# Designing a minibinder against a DUF960 protein

A binder for this site had to cover greasy side chains while accommodating the charged ones around them. The target, a DUF960 domain-containing protein from Peptostreptococcaceae, offered isoleucine and leucine on a helix, flanked by strands and a mix of acidic and basic residues. Burying hydrocarbon is generally favorable, but burying a charge without a partner is costly.

Target sequence: MFTNERYLTREVADQVPISIQILMWDLVEKLEEKDYLQIFELTPKESGIVEIVHKQENPETTSKYKIKNTEIKNKMKLYIIDNGEYSTLMFSHEF

Starting 87-residue minibinder: LKNLVKFAKNVAAKIFKGAKVSPNGPSPLSFFNRLEEMEDEEKVRKILKKLLKQLKDLAEFFETQGGSPEVLAFVQQLISAFEKALQ

Here is the predicted structure of the unmutated complex.
């Protein structure tokens, strides 16, 4: 799972820094057991840090990370979804 | 600067595993395609300097919190090339 072609939505391409995109794909790659739906919550903090919460439901996992980034100005909720043919990084409201 | 952008695009293609244009949306590489088309060299330089900072922060994350060694190596290739070219 998540070994197929990687795509992203136009909104992600416009709003999510490339470094953060690279990070989110790598966090999925690191999981030993993967759900088809990967959930990311990005929260910018005053210190120039973005807090990342990475979740999946089956198996239920939650991981938290912090990365320096000043380009993300607002909280974001994103999905990476494997539909069996390709994988897509999108905002949750685009699902 | 156009040669630098072309190099960055090729490295990014390896990171994003051969990103293709799809009916469902743009390629992750479209950012670099837009930079290749820009004629304002000063604007391209500013954009690449911003990207360089982001890549350094990502590399620090990978070094301290763990990440794929292959991806880190590609990120470090970009950092080295950008630092040399954007001085």
């Amino acid at each position: 799972m998540f070994t197929n072609e990687r795509y992203l939505t136009r909104e992600v391409a416009d709003q999510v820094p490339i470094s953060i995109q690279i990070l989110m794909w790598d966090l999925v790659e690191k999981l030993e057991e993967k759900d088809y739906l990967q959930i990311f919550e990005l929260t910018p903090k005053e210190s120039g840090i973005v807090e990342i919460v990475h979740k999946q439901e089956n198996p239920e996992t939650t991981s938290k990370y912090k990365i320096k980034n000043t380009e993300i100005k607002n909280k974001m909720k994103l999905y990476i979804i494997d539909n069996g043919e390709y994988s897509t990084l999108m905002f949750s409201h685009e699902f | 600067l156009k040669n630098l952008v072309k190099f960055a695009k090729n490295v990014a293609a390896k990171i994003f595993k051969g990103a293709k244009v799809s009916p469902n949306g743009p390629s992750p590489l479209s950012f670099f395609n837009r930079l290749e088309e820009m004629e304002d060299e000063e604007k391209v330089r500013k954009i690449l300097k911003k990207l360089l900072k982001q890549l350094k922060d990502l590399a620090e994350f990978f070094e301290t919190q763990g990440g794929s060694p292959e991806v880190l190596a590609f990120v470090q290739q970009l950092i080295s090339a950008f630092e040399k070219a954007l001085q």

Every structure and outcome here came from computer prediction, not measurement. Each candidate was built on the best design so far, the baseline, and compared with it. Substitutions always refer to the binder.

1. Val44→Gln, in the binder's third helix, ranked about the same as the starting design. Neither side chain made steady contact with the target, which probably explains why trading hydrocarbon for an amide mattered so little. Valine stayed.

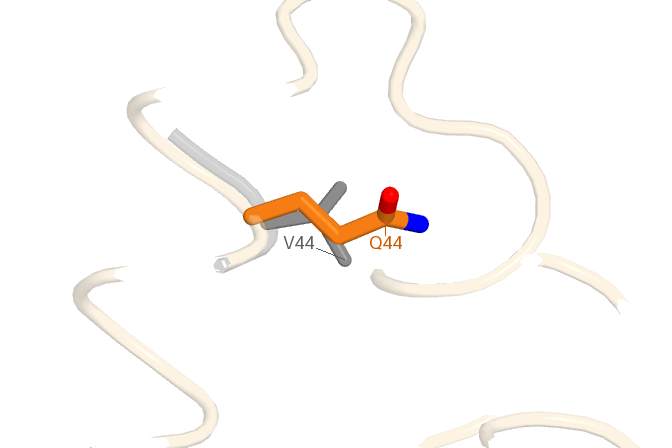
Val44→Gln, with no target residue near enough to draw; close-ups show old side chains in gray, new ones in orange and target residues in blue. The close-ups each come from a single predicted structure, whose polar contacts are dashed; the text counts only contacts that most of the models share.

2. Gln54→Phe, also in the third helix, ranked lower. Both side chains packed against the target's Glu71, and binder Pro28 gained a contact with target Arg6. The contacts showed no clear loss, though an aromatic ring may be a poorer neighbor for a carboxylate than a polar amide.

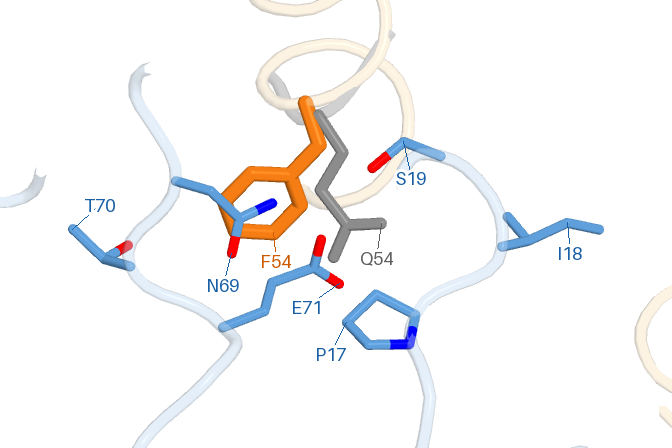
Gln54→Phe near target Pro17, Ile18, Ser19, Asn69 and Glu71.

3. With Val21→Pro, in the loop after the first helix, the design was expected to be a stronger binder. Valine had no steady target contact, and proline only grazed the target's Tyr7. So light a touch explains little, but proline restricts the backbone and may have steadied the loop. This became the baseline.

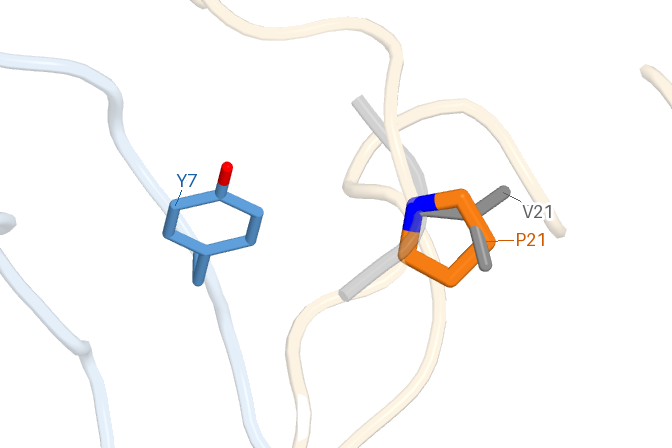
Val21→Pro beside target Tyr7.

4. Leu58→Val, in the third helix, ranked worse. Leucine had rested against target Ser19, Ile22 and Leu23, while the shorter valine reached only Ser19. Uncovering two hydrophobic residues was the likely cost, which added salt bridges from binder Arg34 to target Asp14 and binder Lys50 to target Glu71 did not offset.

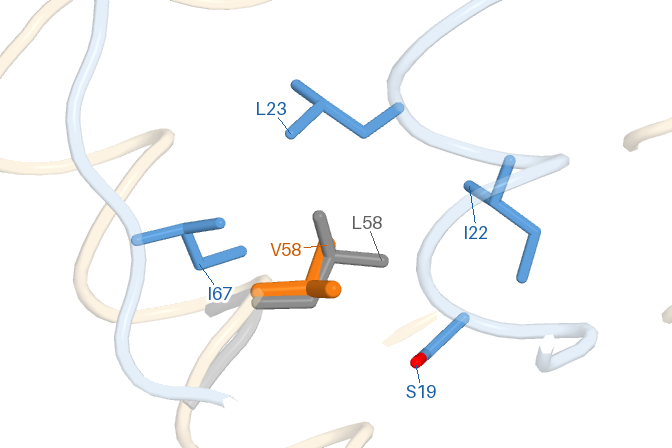
Leu58→Val with target Ser19, Ile22, Leu23 and Ile67.

5. Pro26→Ile and Ser27→Thr in the loop, together with Val75→Ile in the fourth helix, left the ranking essentially unchanged. Ile26 formed a backbone hydrogen bond with target Leu8 and kept proline's contact with Arg10, though not with Thr9. Thr27 leaned on target Tyr7, and Ile75 brushed target Ile22. Gains and losses could have canceled, and none of the three was retained at this point.

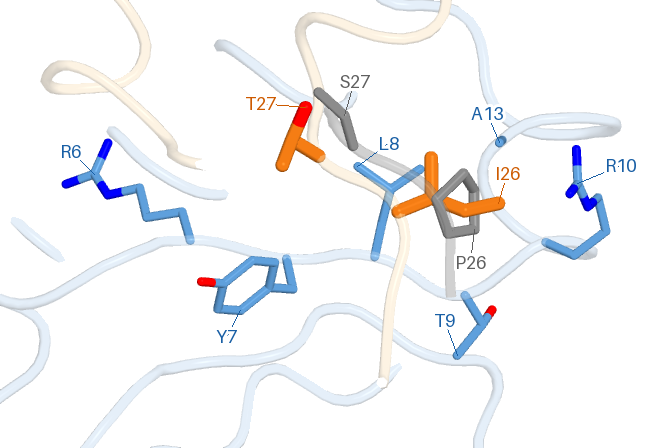
Pro26→Ile and Ser27→Thr along target Arg6 through Arg10 and Ala13.

6. Pro26→Ile on its own ranked higher. Where proline had touched target Thr9 and Arg10, isoleucine packed against Leu8, Arg10 and Ala13 and again hydrogen-bonded backbone to backbone with Leu8. Unlike proline, isoleucine has a backbone NH to donate, which plausibly helped the loop pair with this strand. Binder Asn24 also settled against target Tyr7 and Tyr86. The baseline now carried Pro21 and Ile26.

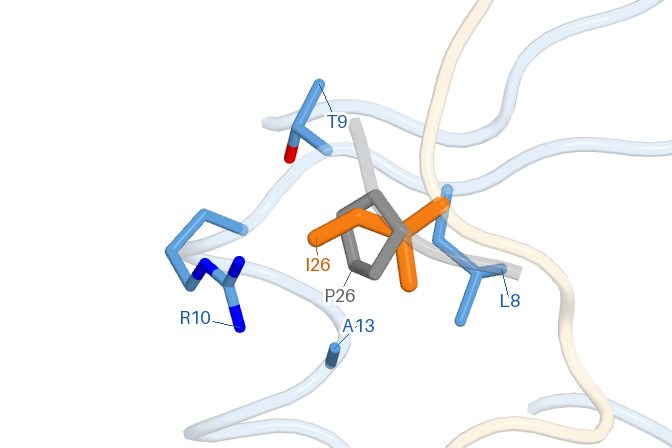
Pro26→Ile with target Leu8, Thr9, Arg10 and Ala13.

7. The combination of Val5→Ile, Ser27→Thr and Glu37→Lys ranked lower. Positions 5 and 37, in the first and second helices, had no steady target contact before or after. Thr27 packed on target Tyr7, which serine had only skimmed, while binder Pro28 lost target Arg6. Threonine was a suspect, having also accompanied Ile26 in candidate 5, but it was never tested alone.

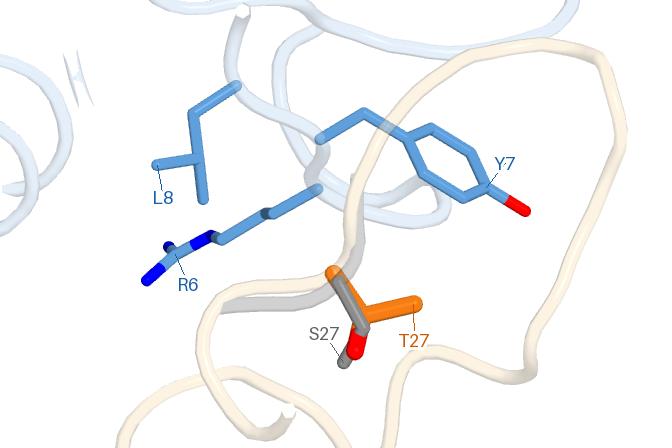
Ser27→Thr beside target Arg6, Tyr7 and Leu8.

8. Ile15→Val, Ser22→Gln and Leu58→His together ranked far worse. Val15, in the first helix, kept target Ile22 and added a backbone hydrogen bond to Arg6, while Gln22 in the loop hydrogen-bonded to target Tyr7. His58 lost target Ser19 and set a polar ring against Ile22 and Leu23. That mismatch may have outweighed the new hydrogen bonds, although the three effects could not be separated.

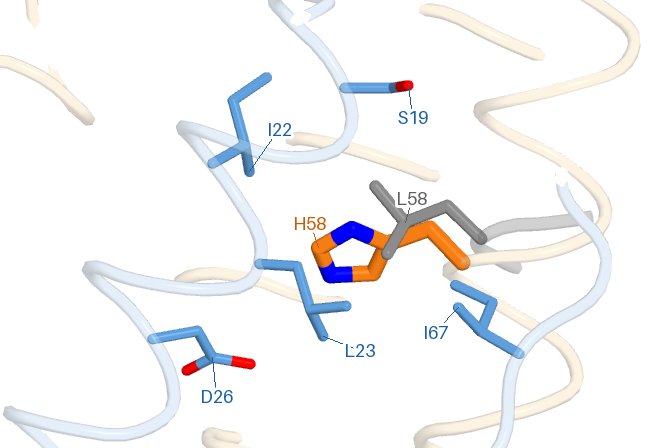
Leu58→His among target Ser19, Ile22, Leu23, Asp26 and Ile67.

9. Lys6→Arg, in the first helix, made no appreciable difference to the ranking. The substitution preserved the positive charge, and neither residue engaged the target steadily. The baseline kept lysine.

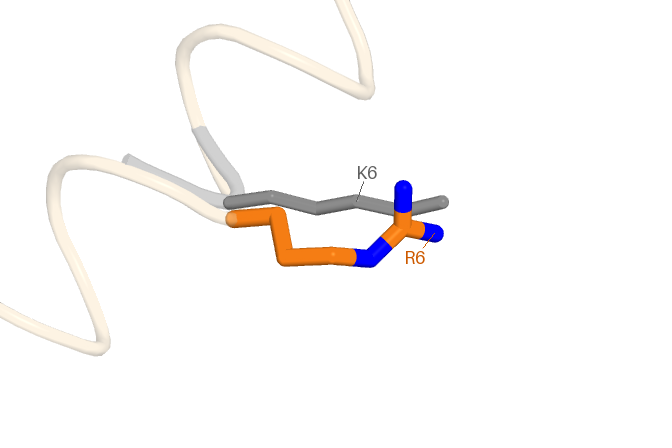
Lys6→Arg, with no target residue close enough to appear.

10. Val44→Gln, tried again on the newer baseline, ranked level with it. Position 44 still had no steady partner. Binder Phe16 lost target Ile18, and binder Ser68 lost a hydrogen bond to target Asp26, suggesting that some contacts could come and go at little cost.

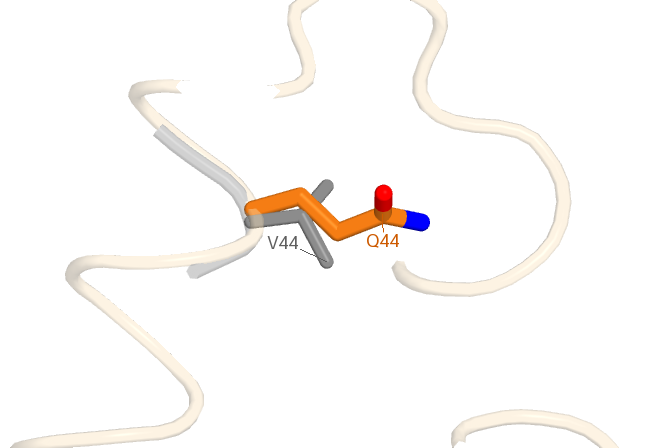
Val44→Gln, again with no target residue within drawing range.

11. A candidate carrying Ser27→Ala, Gln54→Ile and Glu60→Tyr was expected to be a much weaker binder. Ala27 grazed the target much as serine had, and Ile54 packed on target Ser19 and Glu71, where glutamine had made only light contacts. Tyr60, in the third helix, gave up glutamate's salt bridge to target Lys68 and found no replacement. The bridge from binder Lys50 to target Glu71 vanished too. Losing both charge pairs was a plausible cause, though no single substitution could be blamed.

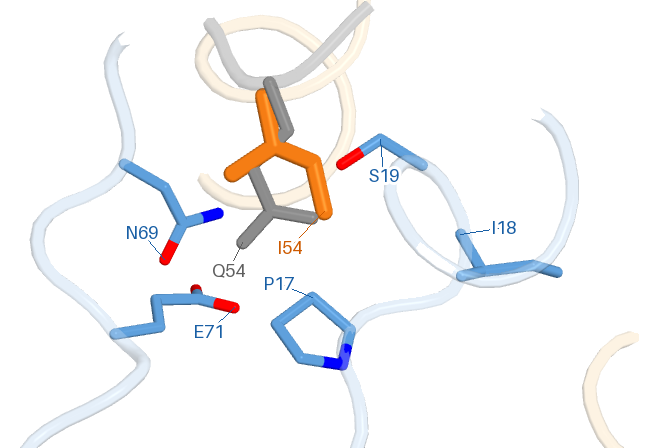
Gln54→Ile near target Pro17, Ile18, Ser19, Asn69 and Glu71.

12. Leu55→Ser, in the third helix, ranked lower. Leucine had only just reached target Ile22, and serine made no steady contact. Binder Phe16 also lost target Gln21. The direct loss was small, so leucine may have mattered mainly by supporting the binder's own packing behind the interface.

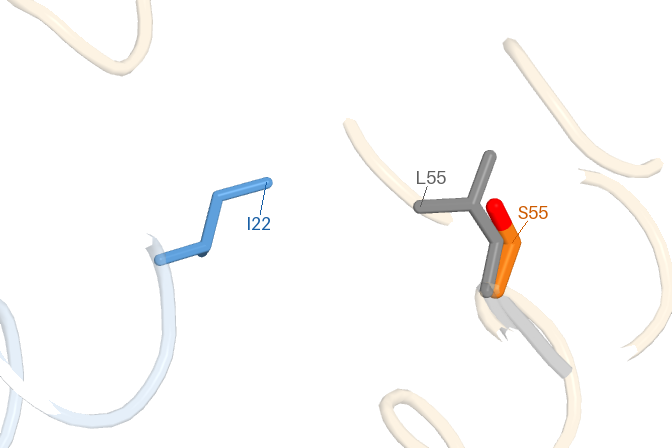
Leu55→Ser near target Ile22.

13. Phe16→Tyr, in the first helix, also ranked worse. Phenylalanine had packed against target Ile18, Gln21, Ile22 and Trp25. Tyrosine kept the last three and hydrogen-bonded to Gln21, while binder Ile26 stopped packing on target Leu8. The new bond may not have repaid the cost of placing a hydroxyl in a largely hydrophobic patch.

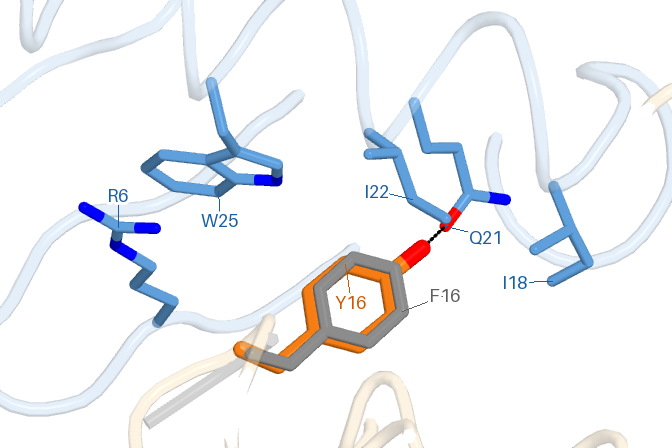
Phe16→Tyr with target Arg6, Ile18, Gln21, Ile22 and Trp25.

14. For Ile26→Met, the ranking held about steady. Methionine preserved the backbone hydrogen bond to target Leu8 and the packing on Leu8, Arg10 and Ala13, and added Thr9. This fit the idea that backbone pairing mattered more here than the exact hydrophobic shape. Isoleucine remained in the baseline.

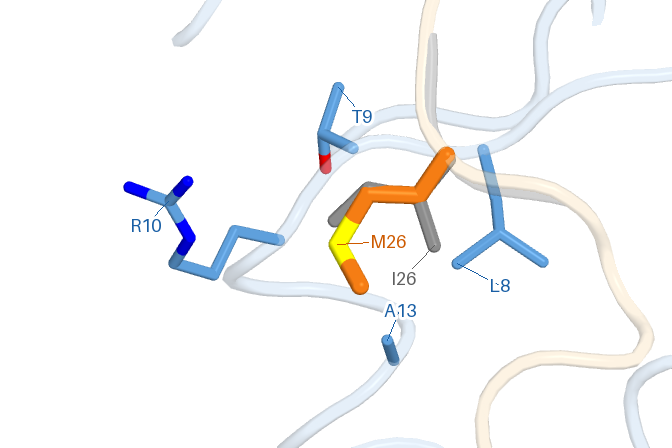
Ile26→Met with target Leu8, Thr9, Arg10 and Ala13.

15. Ser30→Asp in the second helix, with Phe74→Leu and Val75→Ile in the fourth, ranked better. Serine had no steady partner, whereas aspartate formed a salt bridge with target Arg10. Position 74 stayed out of contact, and Ile75 lightly touched target Ile22. The new charge pair was the most obvious explanation, but it was not isolated. All three substitutions entered the baseline.

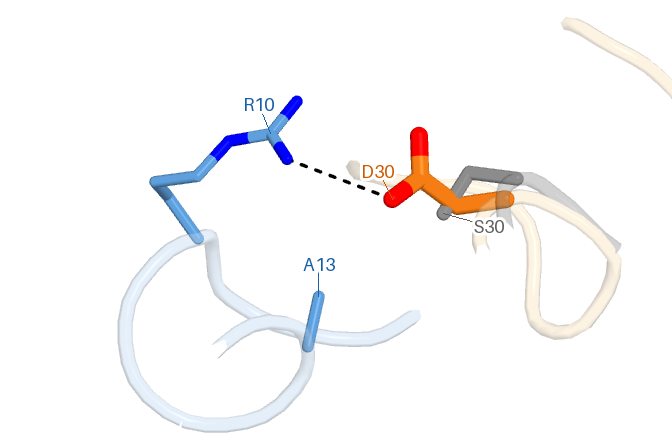
Ser30→Asp with target Arg10 and Ala13.

16. Gly18→Arg, Leu58→Met and Phe61→Glu gave a design expected to be a weaker binder. Arg18, in the loop, made extensive new contacts, including hydrogen bonds to the target's N-terminal backbone and a salt bridge to Glu29, though it lay near the like-charged Arg6. Met58 traded target Leu23 for Ile67. In the third helix, Phe61 had covered target Leu23, Tyr65, Lys66 and Ile67, but glutamate merely grazed Lys66, and binder Glu60 lost its bridge to target Lys68. Removing that aromatic cover may have outweighed the gains.

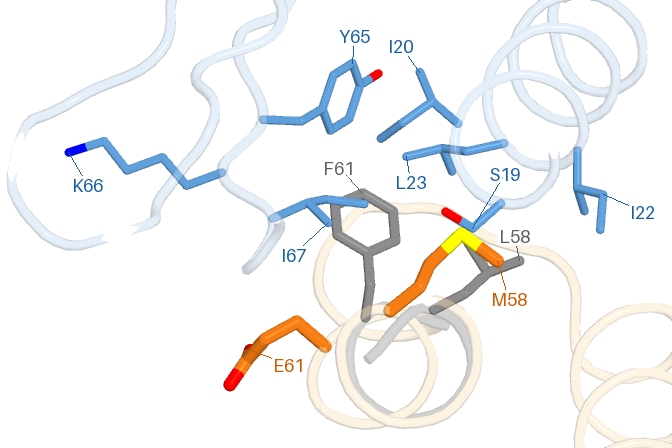
Leu58→Met and Phe61→Glu facing target Ser19, Ile22, Leu23, Tyr65, Lys66 and Ile67.

17. Phe16→Arg, Arg34→Tyr and Gln65→Tyr ranked far lower. Arg16 hydrogen-bonded to the backbone of target Arg6 but abandoned Gln21, Ile22 and Trp25. Tyr34, in the second helix, lost the salt bridge to target Asp14. The binder's new Tyr65 kept a hydrogen bond to the backbone of target Lys66 and packed on the target's own Tyr65. Binder Ile26 also lost its backbone bond to target Leu8. Several anchors went at once, so their shares of the loss remained uncertain.

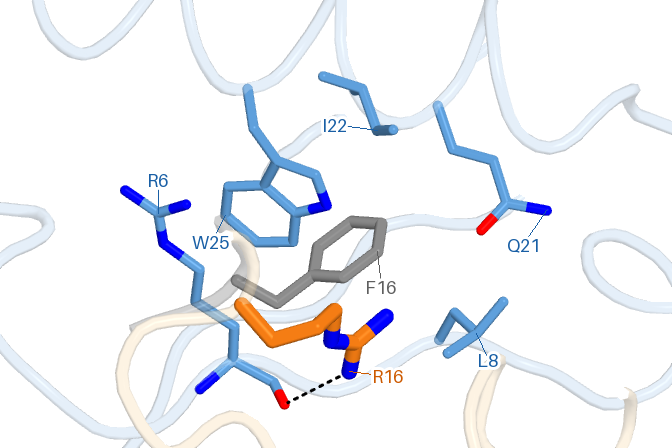
Phe16→Arg with target Arg6, Leu8, Gln21, Ile22 and Trp25.

Candidate 15 was the best overall, carrying Val21→Pro, Pro26→Ile, Ser30→Asp, Phe74→Leu and Val75→Ile. It ranked far higher than the starting design, and its interface was predicted with confidence.

Final sequence: LKNLVKFAKNVAAKIFKGAKPSPNGISPLDFFNRLEEMEDEEKVRKILKKLLKQLKDLAEFFETQGGSPEVLALIQQLISAFEKALQ

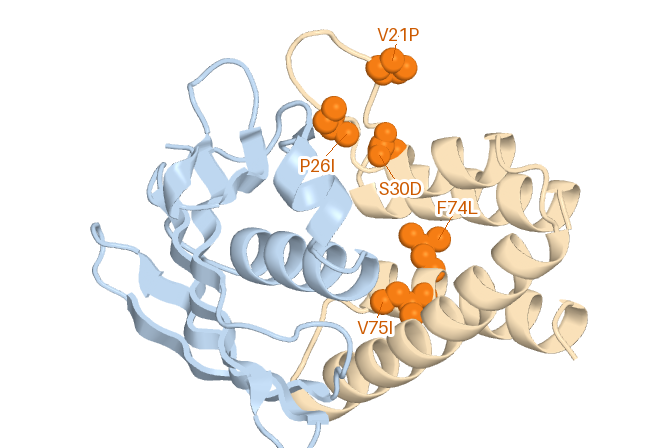
The final complex, with the target in pale blue, the binder in pale orange and side chains that differ from the start as orange spheres.

The predictions favored a hydrophobic center over the target's Ile22, Leu23 and Trp25, supplied by binder Phe16, Leu58 and Phe61, with Leu55 in support. Along the target's strand from Arg6 to Leu8, they favored proline at binder position 21 and, at 26, a hydrophobic residue able to pair backbones with Leu8, either isoleucine or methionine.

Around this center, the best design matched charges: binder Lys17, Asp30, Arg34, Lys50 and Glu60 met target Glu29, Arg10, Asp14, Glu71 and Lys68, respectively. The case for these pairs, and for Phe61, rested on modelled contacts and grouped substitutions.

Single substitutions argued against shortening Leu58, adding a hydroxyl to Phe16, and putting serine at 55 or phenylalanine at 54, while those tried at 6 and 44 made little difference. Above all, the predictions favored keeping hydrophobic cover and existing salt bridges over trading them for extra hydrogen bonds.